# Side-chain swaps in an antibody Fv against a Haemophilus transcriptional regulator

The binder covered a mostly helical surface of the anaerobic benzoate catabolism transcriptional regulator from Haemophilus. The patch included an acidic loop, in which two glutamates flank an isoleucine, and aromatic side chains, one of them near the C-terminus.

Target sequence: MNNVKQSAHKQRYIFAKNMRKVRRWKDISQETLALTAGVSRTYIGEVERGERAVSIDIMGKIADTLEIELFELLKEEFDKNFL

Starting Fv: VH: EVQLVESGGGLIQPGGSLRLSCAASGLTLRYYFMHWVRQAPGKGLEWVSVLRTSGETNYADSVKGRFTISRNNSKNTLYLQMNSLRAEDTAIYYCARGLLHGLDSWGQGTLVTVSS VL: DIQMTQSPSSVSASVGDRVTITCRASQGIDIALAWYQQKPGKAPQLLIYANRILQSGVPPRFSGSGSGTDFTLTITSLQPEDFASYYCQQSTYNYSYTFGGGTKVEIK

The two are predicted to dock like this:
């Protein structure tokens, strides 16, 4: 059995970090984000911890709900643009 | 406390131009989708424009090409530049903040009257 | 653009009545719908966002339901202060945030 686990693309972790920052900036709980994006609270937690290979459709729903462009959440230097 | 205060409304002749301002306090405008919404006397609400966090903009068909939404981040102020004004643009203009699939904060509005 | 068809355009009801207002979207908008109340001479106020979540301070007699294309605002025991106009608005990510035509609720 091949136990080489492919490392996640860096964009998973960039998205997770930036998403969490925007959510906290806007004072939105993980529960509220999940409800308004139509996904489970557990799913949101896993995404924010970089533990889930999230689909582009779900990333889009999260961005839409947070009212931020998806491409902004994928930038390495997100803080620089919004601070 | 979030406050949005519109200004710049007034009486203008058809074909004229006017710039509305929306001064914000208690929030940083560039973090949110910001909207203009208008209401003609005795009529319903009409969405006019959004300025997205990326700086990209969208407009209702009725104002496209004539109105421009923008912001000045250092002044924390949203603008609506209205050109080639028509009688049907007569309305109270509101600015509003988007959050979680709703416009959760509104100004009190500024009246624009377009007539000869 | 997504058309929002709101009905009825007006309703007369007595204090204590149940009032139902509907909005239909011309295409699916999932849960991206808000409801607003507007009293004469005032700015609109958000009642419900994301289809069914009550804004802070909104009494529990207000509720939102539905999904996809068909949405309902219900007032379960109409009070004198509920005399107002009500609007739905879609916030799908086509970046065209259209409102329904409005419903005027008159208390008799």
């Amino acid at each position: 059995m091949n136990n080489v686990k492919q490392s996640a693309h860096k964009q998973r972790y960039i998205f997770a970090k930036n998403m969490r920052k925007v959510r906290r900036w806007k004072d939105i709980s993980q529960e509220t984000l999940a409800l308004t994006a139509g996904v489970s609270r557990t799913y949101i937690g896993e995404v924010e911890r970089g533990e889930r290979a999230v689909s582009i459709d779900i990333m889009g729903k999260i961005a839409d709900t947070l009212e931020i462009e998806l491409f902004e959440l994928l930038k390495e230097e997100f803080d620089k643009n919004f601070l | 406390e979030v406050q949005l205060v519109e200004s710049g409304g007034g009486l203008i002749q058809p074909g004229g131009s006017l710039r509305l301002s929306c001064a914000a306090s208690g929030l940083t405008l560039r973090y949110y989708f910001m909207h203009w919404v208008r209401q003609a006397p005795g009529k319903g609400l009409e969405w006019v424009s959004v300025l997205r966090t990326s700086g990209e903009t969208n407009y209702a068909d009725s104002v496209k090409g004539r109105f421009t939404i923008s912001r000045n981040n250092s002044k924390n102020t949203l603008y609506l530049q209205m050109n080639s004004l028509r009688a049907e643009d007569t309305a109270i203009y509101y600015c509003a903040r988007g959050l979680l699939h709703g416009l959760d904060s509104w100004g009190q509005g500024t009246l624009v009257t377009v007539s000869s | 653009d997504i058309q929002m068809t709101q009905s009825p355009s007006s309703v007369s009801a007595s204090v204590g009545d149940r009032v139902t207002i509907t909005c239909r979207a011309s295409q699916g908008i999932d849960i991206a719908l808000a409801w607003y109340q507007q009293k004469p001479g005032k700015a609109p106020q958000l009642l419900i966002y994301a289809n069914r979540i009550l804004q802070s301070g909104v009494p529990p007699r207000f509720s939102g339901s539905g999904s996809g294309t068909d949405f309902t605002l219900t007032i379960t025991s109409l009070q004198p202060e509920d005399f107002a106009s009500y609007y739905c608005q879609q916030s799908t990510y086509n970046y065209s945030y259209t409102f329904g035509g409005g419903t005027k609720v008159e208390i008799k």

All structures were computed, and every statement about binding rests on a prediction for the interface, not on a measurement. Numbering is sequential along each chain. Binder residues are marked heavy or light, and all others belong to the target. Each variant was made from, and compared with, the best design so far, called the reference.

## Light Y93F

Light Y93, in CDR-L3, lay against target D64 and hydrogen-bonded to its backbone. The swap to phenylalanine left predicted binding about the same and was not kept. Without its hydroxyl, the ring lost the bond but touched D64 and E67, suggesting that the bond was dispensable.

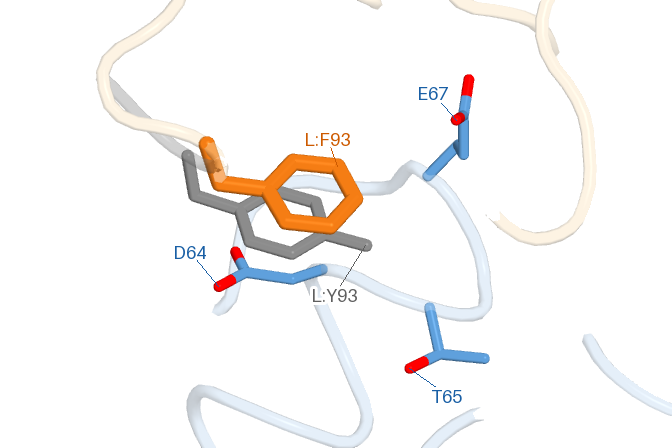
Light Y93F beside target D64, T65 and E67, with the old side chain gray, the new one orange and the target's residues blue. Only one of the repeated predictions is pictured each time, with dashes for its possible hydrogen bonds; some don't hold up in repeat predictions, and the text doesn't count them.

## Heavy F33Y/light A32H

Heavy F33, in CDR-H1, rested on target E67 and I68, while light A32, in CDR-L1, had no lasting contact. The pair was predicted to improve binding, and this variant became the reference.

Heavy Y33 stayed against E67 and hydrogen-bonded to E69, whereas light H32 still made no steady contact. In CDR-H3, heavy H101 exchanged a hydrogen bond to T65 for one to the D64 backbone, and heavy L100 lost contact with T32. A hydroxyl donating to a carboxylate is a plausible source of the gain, although neither swap was tested alone.

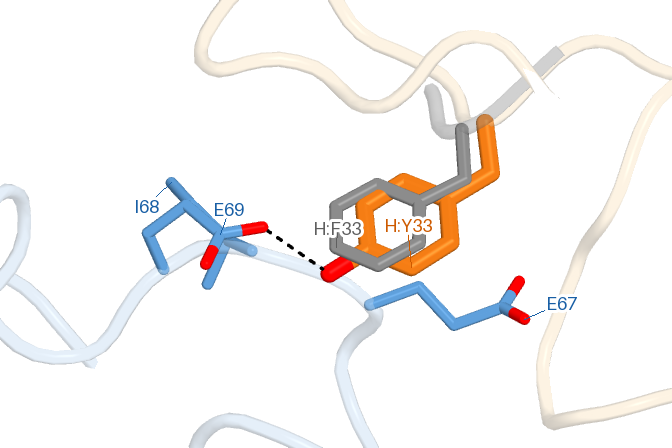
Heavy F33Y with target E67, I68 and E69.

## Light N94G/Y97I

Neither of these CDR-L3 residues consistently touched the target. The variant came out ahead in the prediction, and both swaps were carried forward. Light G94 only grazed D64 and E67, and light I97 made no stable contact. Elsewhere, the backbones of heavy S54 and heavy H101 gained hydrogen bonds to E72 and E67, respectively. The benefit may therefore have been indirect, arising from how the loops settled on the target.

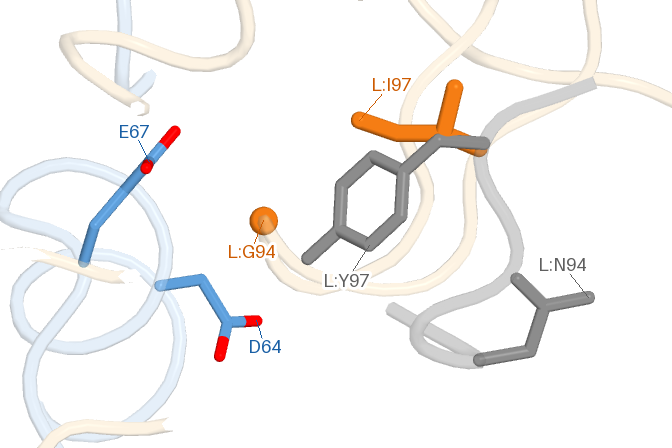
Light N94G/Y97I near target D64 and E67, with the old binder laid onto the new pose.

## Heavy Y33K/G102L

Heavy Y33 lay across target E67 and I68 and bonded to E69, while heavy G102, in CDR-H3, brushed E67. By the model, this variant was far less likely to bind, and it was discarded. It could not be placed reliably on the target, so no new contacts could be read. Lysine might seem suited to an acidic loop, but losing the ring, crowding the glycine site, or both may have outweighed any attraction.

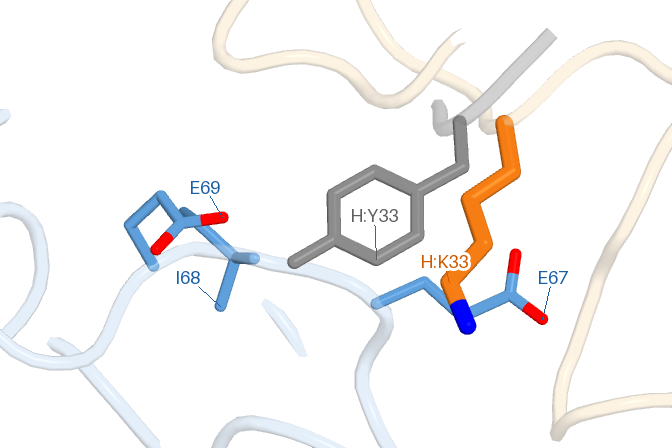
Heavy Y33K with target E67, I68 and E69.

## Heavy H101T/light Y93H

Both original side chains touched target D64, and the backbone of heavy H101 bonded to E67. The prediction was essentially unchanged, so the reference stood. Heavy T101 preserved the backbone bond, which needs no particular side chain, and light H93 both touched and hydrogen-bonded to D64. Both positions appeared tolerant, though opposing effects could have cancelled.

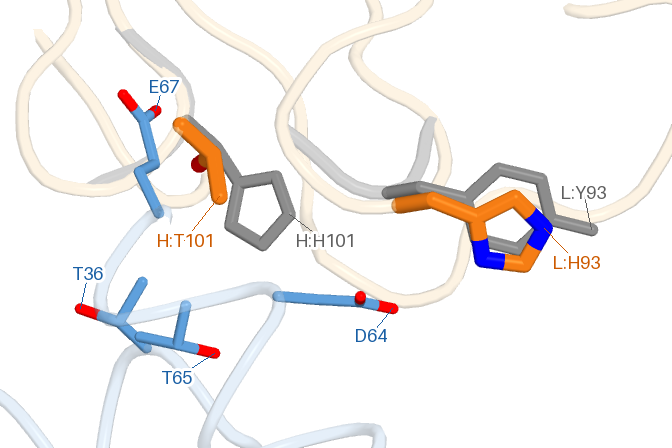
Heavy H101T/light Y93H among target T36, D64, T65 and E67.

## Heavy L99G

Heavy L99, in CDR-H3, packed against target K26 and I28 and bonded to E67 through its backbone. Removing its side chain was predicted to impair binding, and leucine was retained. Glycine kept the backbone bond but lost the packing, while heavy T53 and heavy S54 lost their bonds to E72. Leucine probably supplied useful nonpolar contact and may also have restrained the loop.

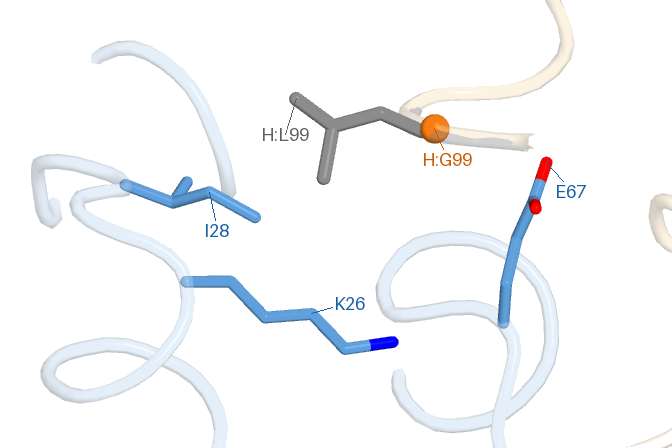
Heavy L99G with target K26, I28 and E67.

## Heavy R30K

Heavy R30, in CDR-H1, leaned on target F82 and hydrogen-bonded to the N81 backbone. Lysine came out about level in the prediction and was not adopted. It formed a salt bridge with D79 instead, while the bonds from heavy Y31 to F82 and from heavy S54 to E72 disappeared. The new charge pair may have offset those losses.

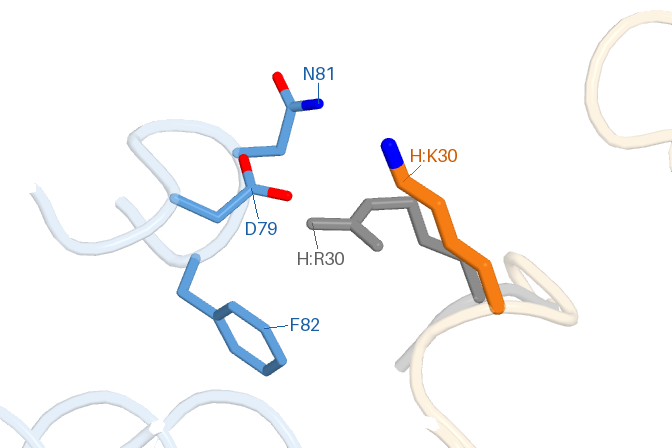
Heavy R30K with target D79, N81 and F82.

## Light I53L

Light I53, in CDR-L2, touched target L35. Changing it to leucine made no appreciable difference to predicted binding, and the reference was unchanged. Leucine maintained the contact, as expected for a similar hydrophobic side chain. The bond from heavy S54 to E72 was lost without evident cost.

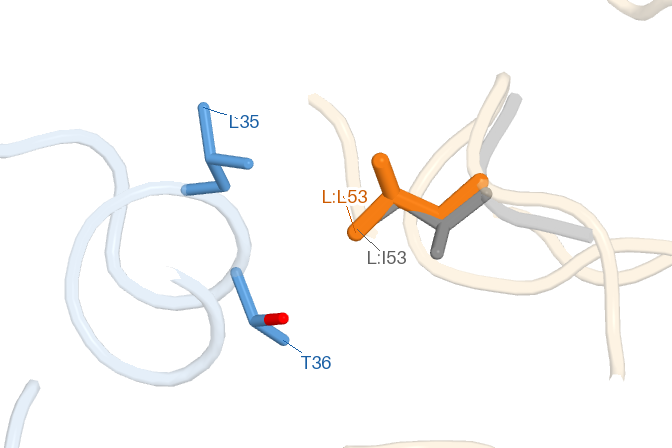
Light I53L beside target L35 and T36.

## Heavy Y33D/G98A

Heavy Y33 engaged target E67, I68 and E69, whereas heavy G98, in CDR-H3, only just reached E67. Together the swaps were predicted to destabilize the complex severely, and both were dropped.

Heavy D33 put a negative charge near E67, while heavy A98 remained in marginal contact. New hydrogen bonds linked the heavy L100 backbone to E67 and light H32 to D64, but heavy-chain contacts with F71, E72 and F82 were lost. Removal of the ring, compounded by charge repulsion, was the likeliest cause, although the alanine may have contributed.

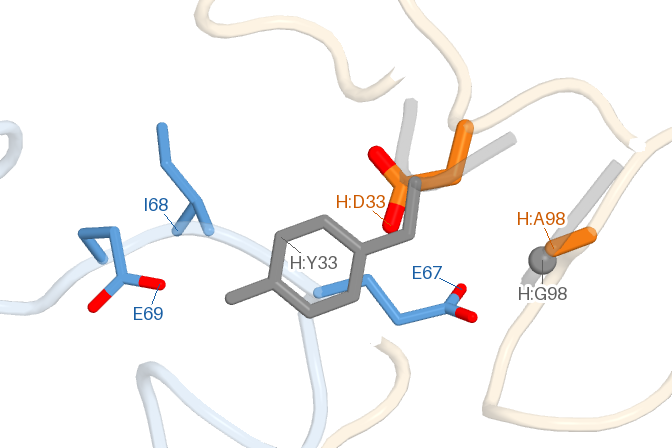
Heavy Y33D/G98A with target E67, I68 and E69.

## Heavy Y31R

Heavy Y31, in CDR-H1, sat against target W25, F82 and L83. It hydrogen-bonded to the backbones of the last two, and its own backbone bonded to K26. The arginine variant was predicted to bind more tightly and became the reference.

Heavy R31 retained these interactions except those with L83, so the contacts alone did not explain the gain. Arginine can interact favorably with aromatic rings, and its positive charge may have suited this generally acidic surface.

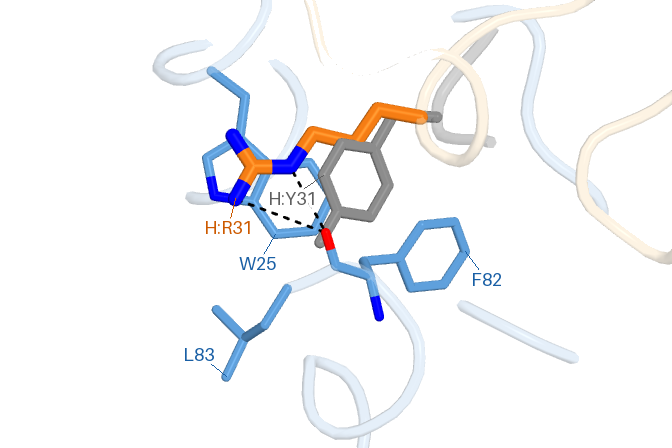
Heavy Y31R with target W25, F82 and L83.

## Heavy L100G/G102Q

In CDR-H3, heavy L100 rested on target I28 and heavy G102 skimmed E67. This variant came out behind in the prediction and was set aside. Heavy G100 exchanged the I28 packing for a backbone-to-backbone bond with T65, and heavy Q102 scarcely engaged E67. Light I31 gained contact with L35, but the heavy chain lost two bonds to E72 and one to D64. Either the missing leucine or the added bulk of glutamine could have been responsible.

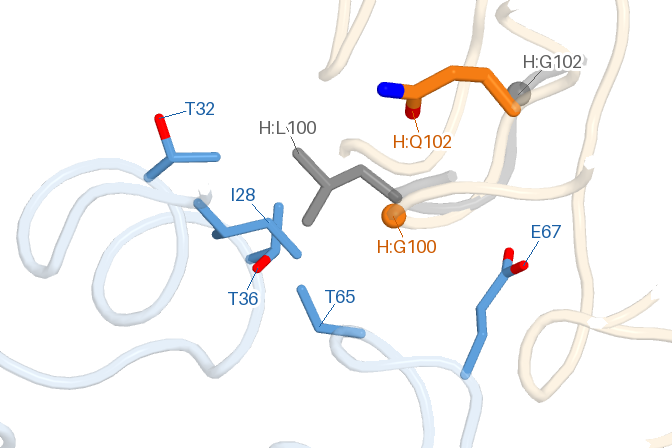
Heavy L100G/G102Q among target I28, T32, T36, T65 and E67.

## Heavy L100F/G102E

The same two residues, which touched target I28 and grazed E67, were next changed to phenylalanine and glutamate. Weaker binding was predicted, and the reference stood. Heavy F100 reached both I28 and T32, and heavy R52, in CDR-H2, gained packing against E69, so added contact was not sufficient. Heavy E102 hardly touched E67 but brought another carboxylate near it. Its size or charge may have been unfavorable, though the two swaps were not separated.

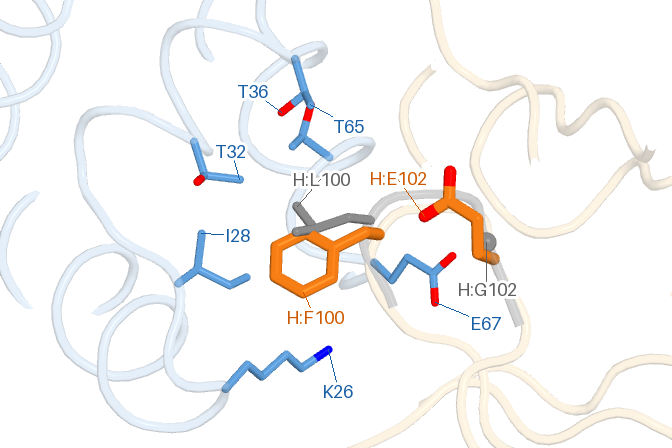
Heavy L100F/G102E among target K26, I28, T32, T36, T65 and E67.

## Heavy L99G/light I31V

In this reference, heavy L99 lay against target K26 with its backbone bonded to E67, and light I31, in CDR-L1, touched T36. The model rated the variant less likely to bind, and it was not kept. Heavy G99 held only the backbone bond, and the shorter light V31 had no steady contact. Because heavy L99G had already been unfavorable alone, it could account for the result, leaving the cost of the valine uncertain.

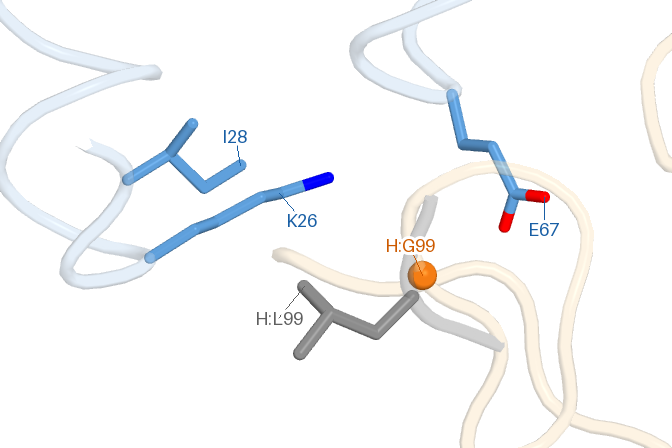
Heavy L99G beside target K26, I28 and E67.

## Heavy Y33Q/L100I

Heavy Y33 covered target E67 and I68 and bonded to E69, while heavy L100 contacted I28. These swaps were predicted to impair binding greatly and were rejected.

Heavy Q33 touched only E67, whereas heavy I100 kept I28 and added T36. Heavy T53 gained contact with I68, but two bonds to E72 and the contact of heavy H101 with T65 were lost. Basic, acidic and neutral replacements for heavy Y33 had now all accompanied large losses. That pointed to the aromatic ring as important, although each came with a second swap.

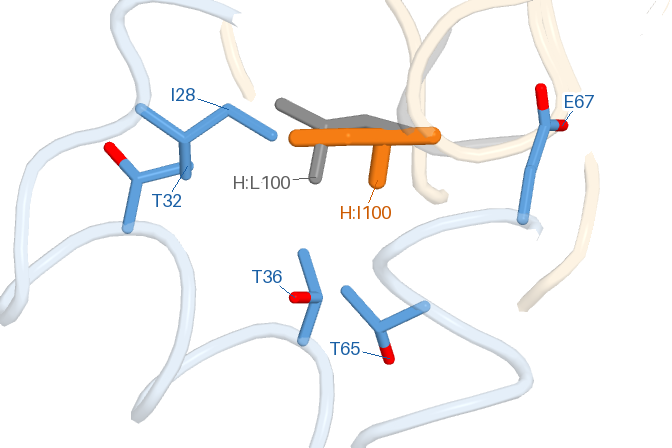
Heavy L100I among target I28, T32, T36, T65 and E67.

## Heavy T53N

Heavy T53, in CDR-H2, hydrogen-bonded to target E72 and rested against F82. Asparagine was predicted to destabilize the complex, so threonine stayed. Heavy N53 touched I68 and F82 but made no bond to E72. Heavy S54 bonded to E69 in place of E72, heavy Y33 lost its bond to E69, and heavy H101 lost contact with T65. The longer amide apparently disturbed a hydrogen-bond network that the short hydroxyl side chain had fitted.

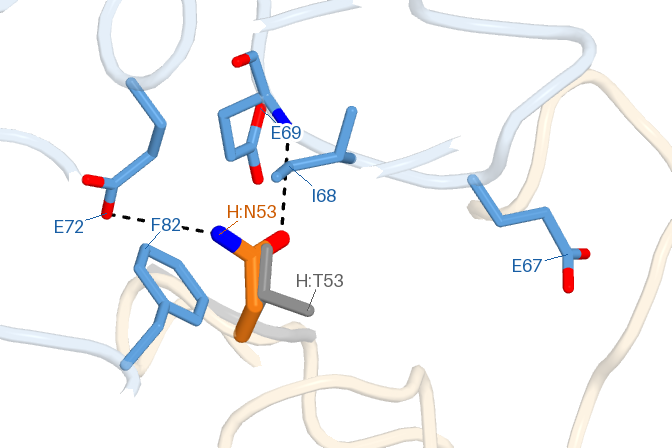
Heavy T53N with target E67, I68, E69, E72 and F82.

## Heavy Y31R/F33Y with light A32H/N94G/Y97I

The best design overall carried these five swaps. It came out far ahead of the starting Fv in the prediction, and its interface was modelled with confidence.

Final Fv: VH: EVQLVESGGGLIQPGGSLRLSCAASGLTLRRYYMHWVRQAPGKGLEWVSVLRTSGETNYADSVKGRFTISRNNSKNTLYLQMNSLRAEDTAIYYCARGLLHGLDSWGQGTLVTVSS VL: DIQMTQSPSSVSASVGDRVTITCRASQGIDIHLAWYQQKPGKAPQLLIYANRILQSGVPPRFSGSGSGTDFTLTITSLQPEDFASYYCQQSTYGYSITFGGGTKVEIK

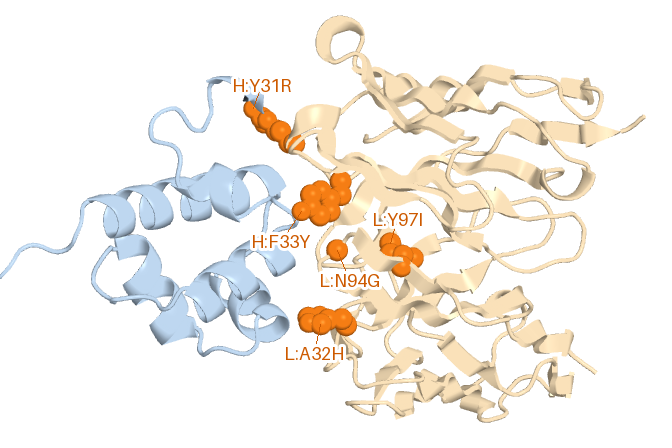
The whole final complex, with the target pale blue, the binder pale orange and the side chains that differ from the start as orange spheres.

The predictions favored an interface carried mainly by the heavy chain. At the acidic loop, they favored tyrosine at heavy 33, with its ring on target E67 and I68 and its hydroxyl bonded to E69, which also formed a salt bridge with heavy R52. They preferred arginine to tyrosine at heavy 31, against W25 and F82, and threonine to asparagine at heavy 53, beside E72. In CDR-H3, they favored leucine at heavy 99 against K26 and, less certainly, leucine at heavy 100 against I28 with glycine at heavy 102.

Conservative swaps were tolerated at heavy 30, light 53 and light 93, and light G94 with light I97 was favored despite little direct contact. The changes to avoid, by the model, were removing the ring at heavy 33, cutting the CDR-H3 leucines back to glycine, enlarging heavy 102 and placing acidic side chains near E67. Of these, only heavy L99G was tested in isolation.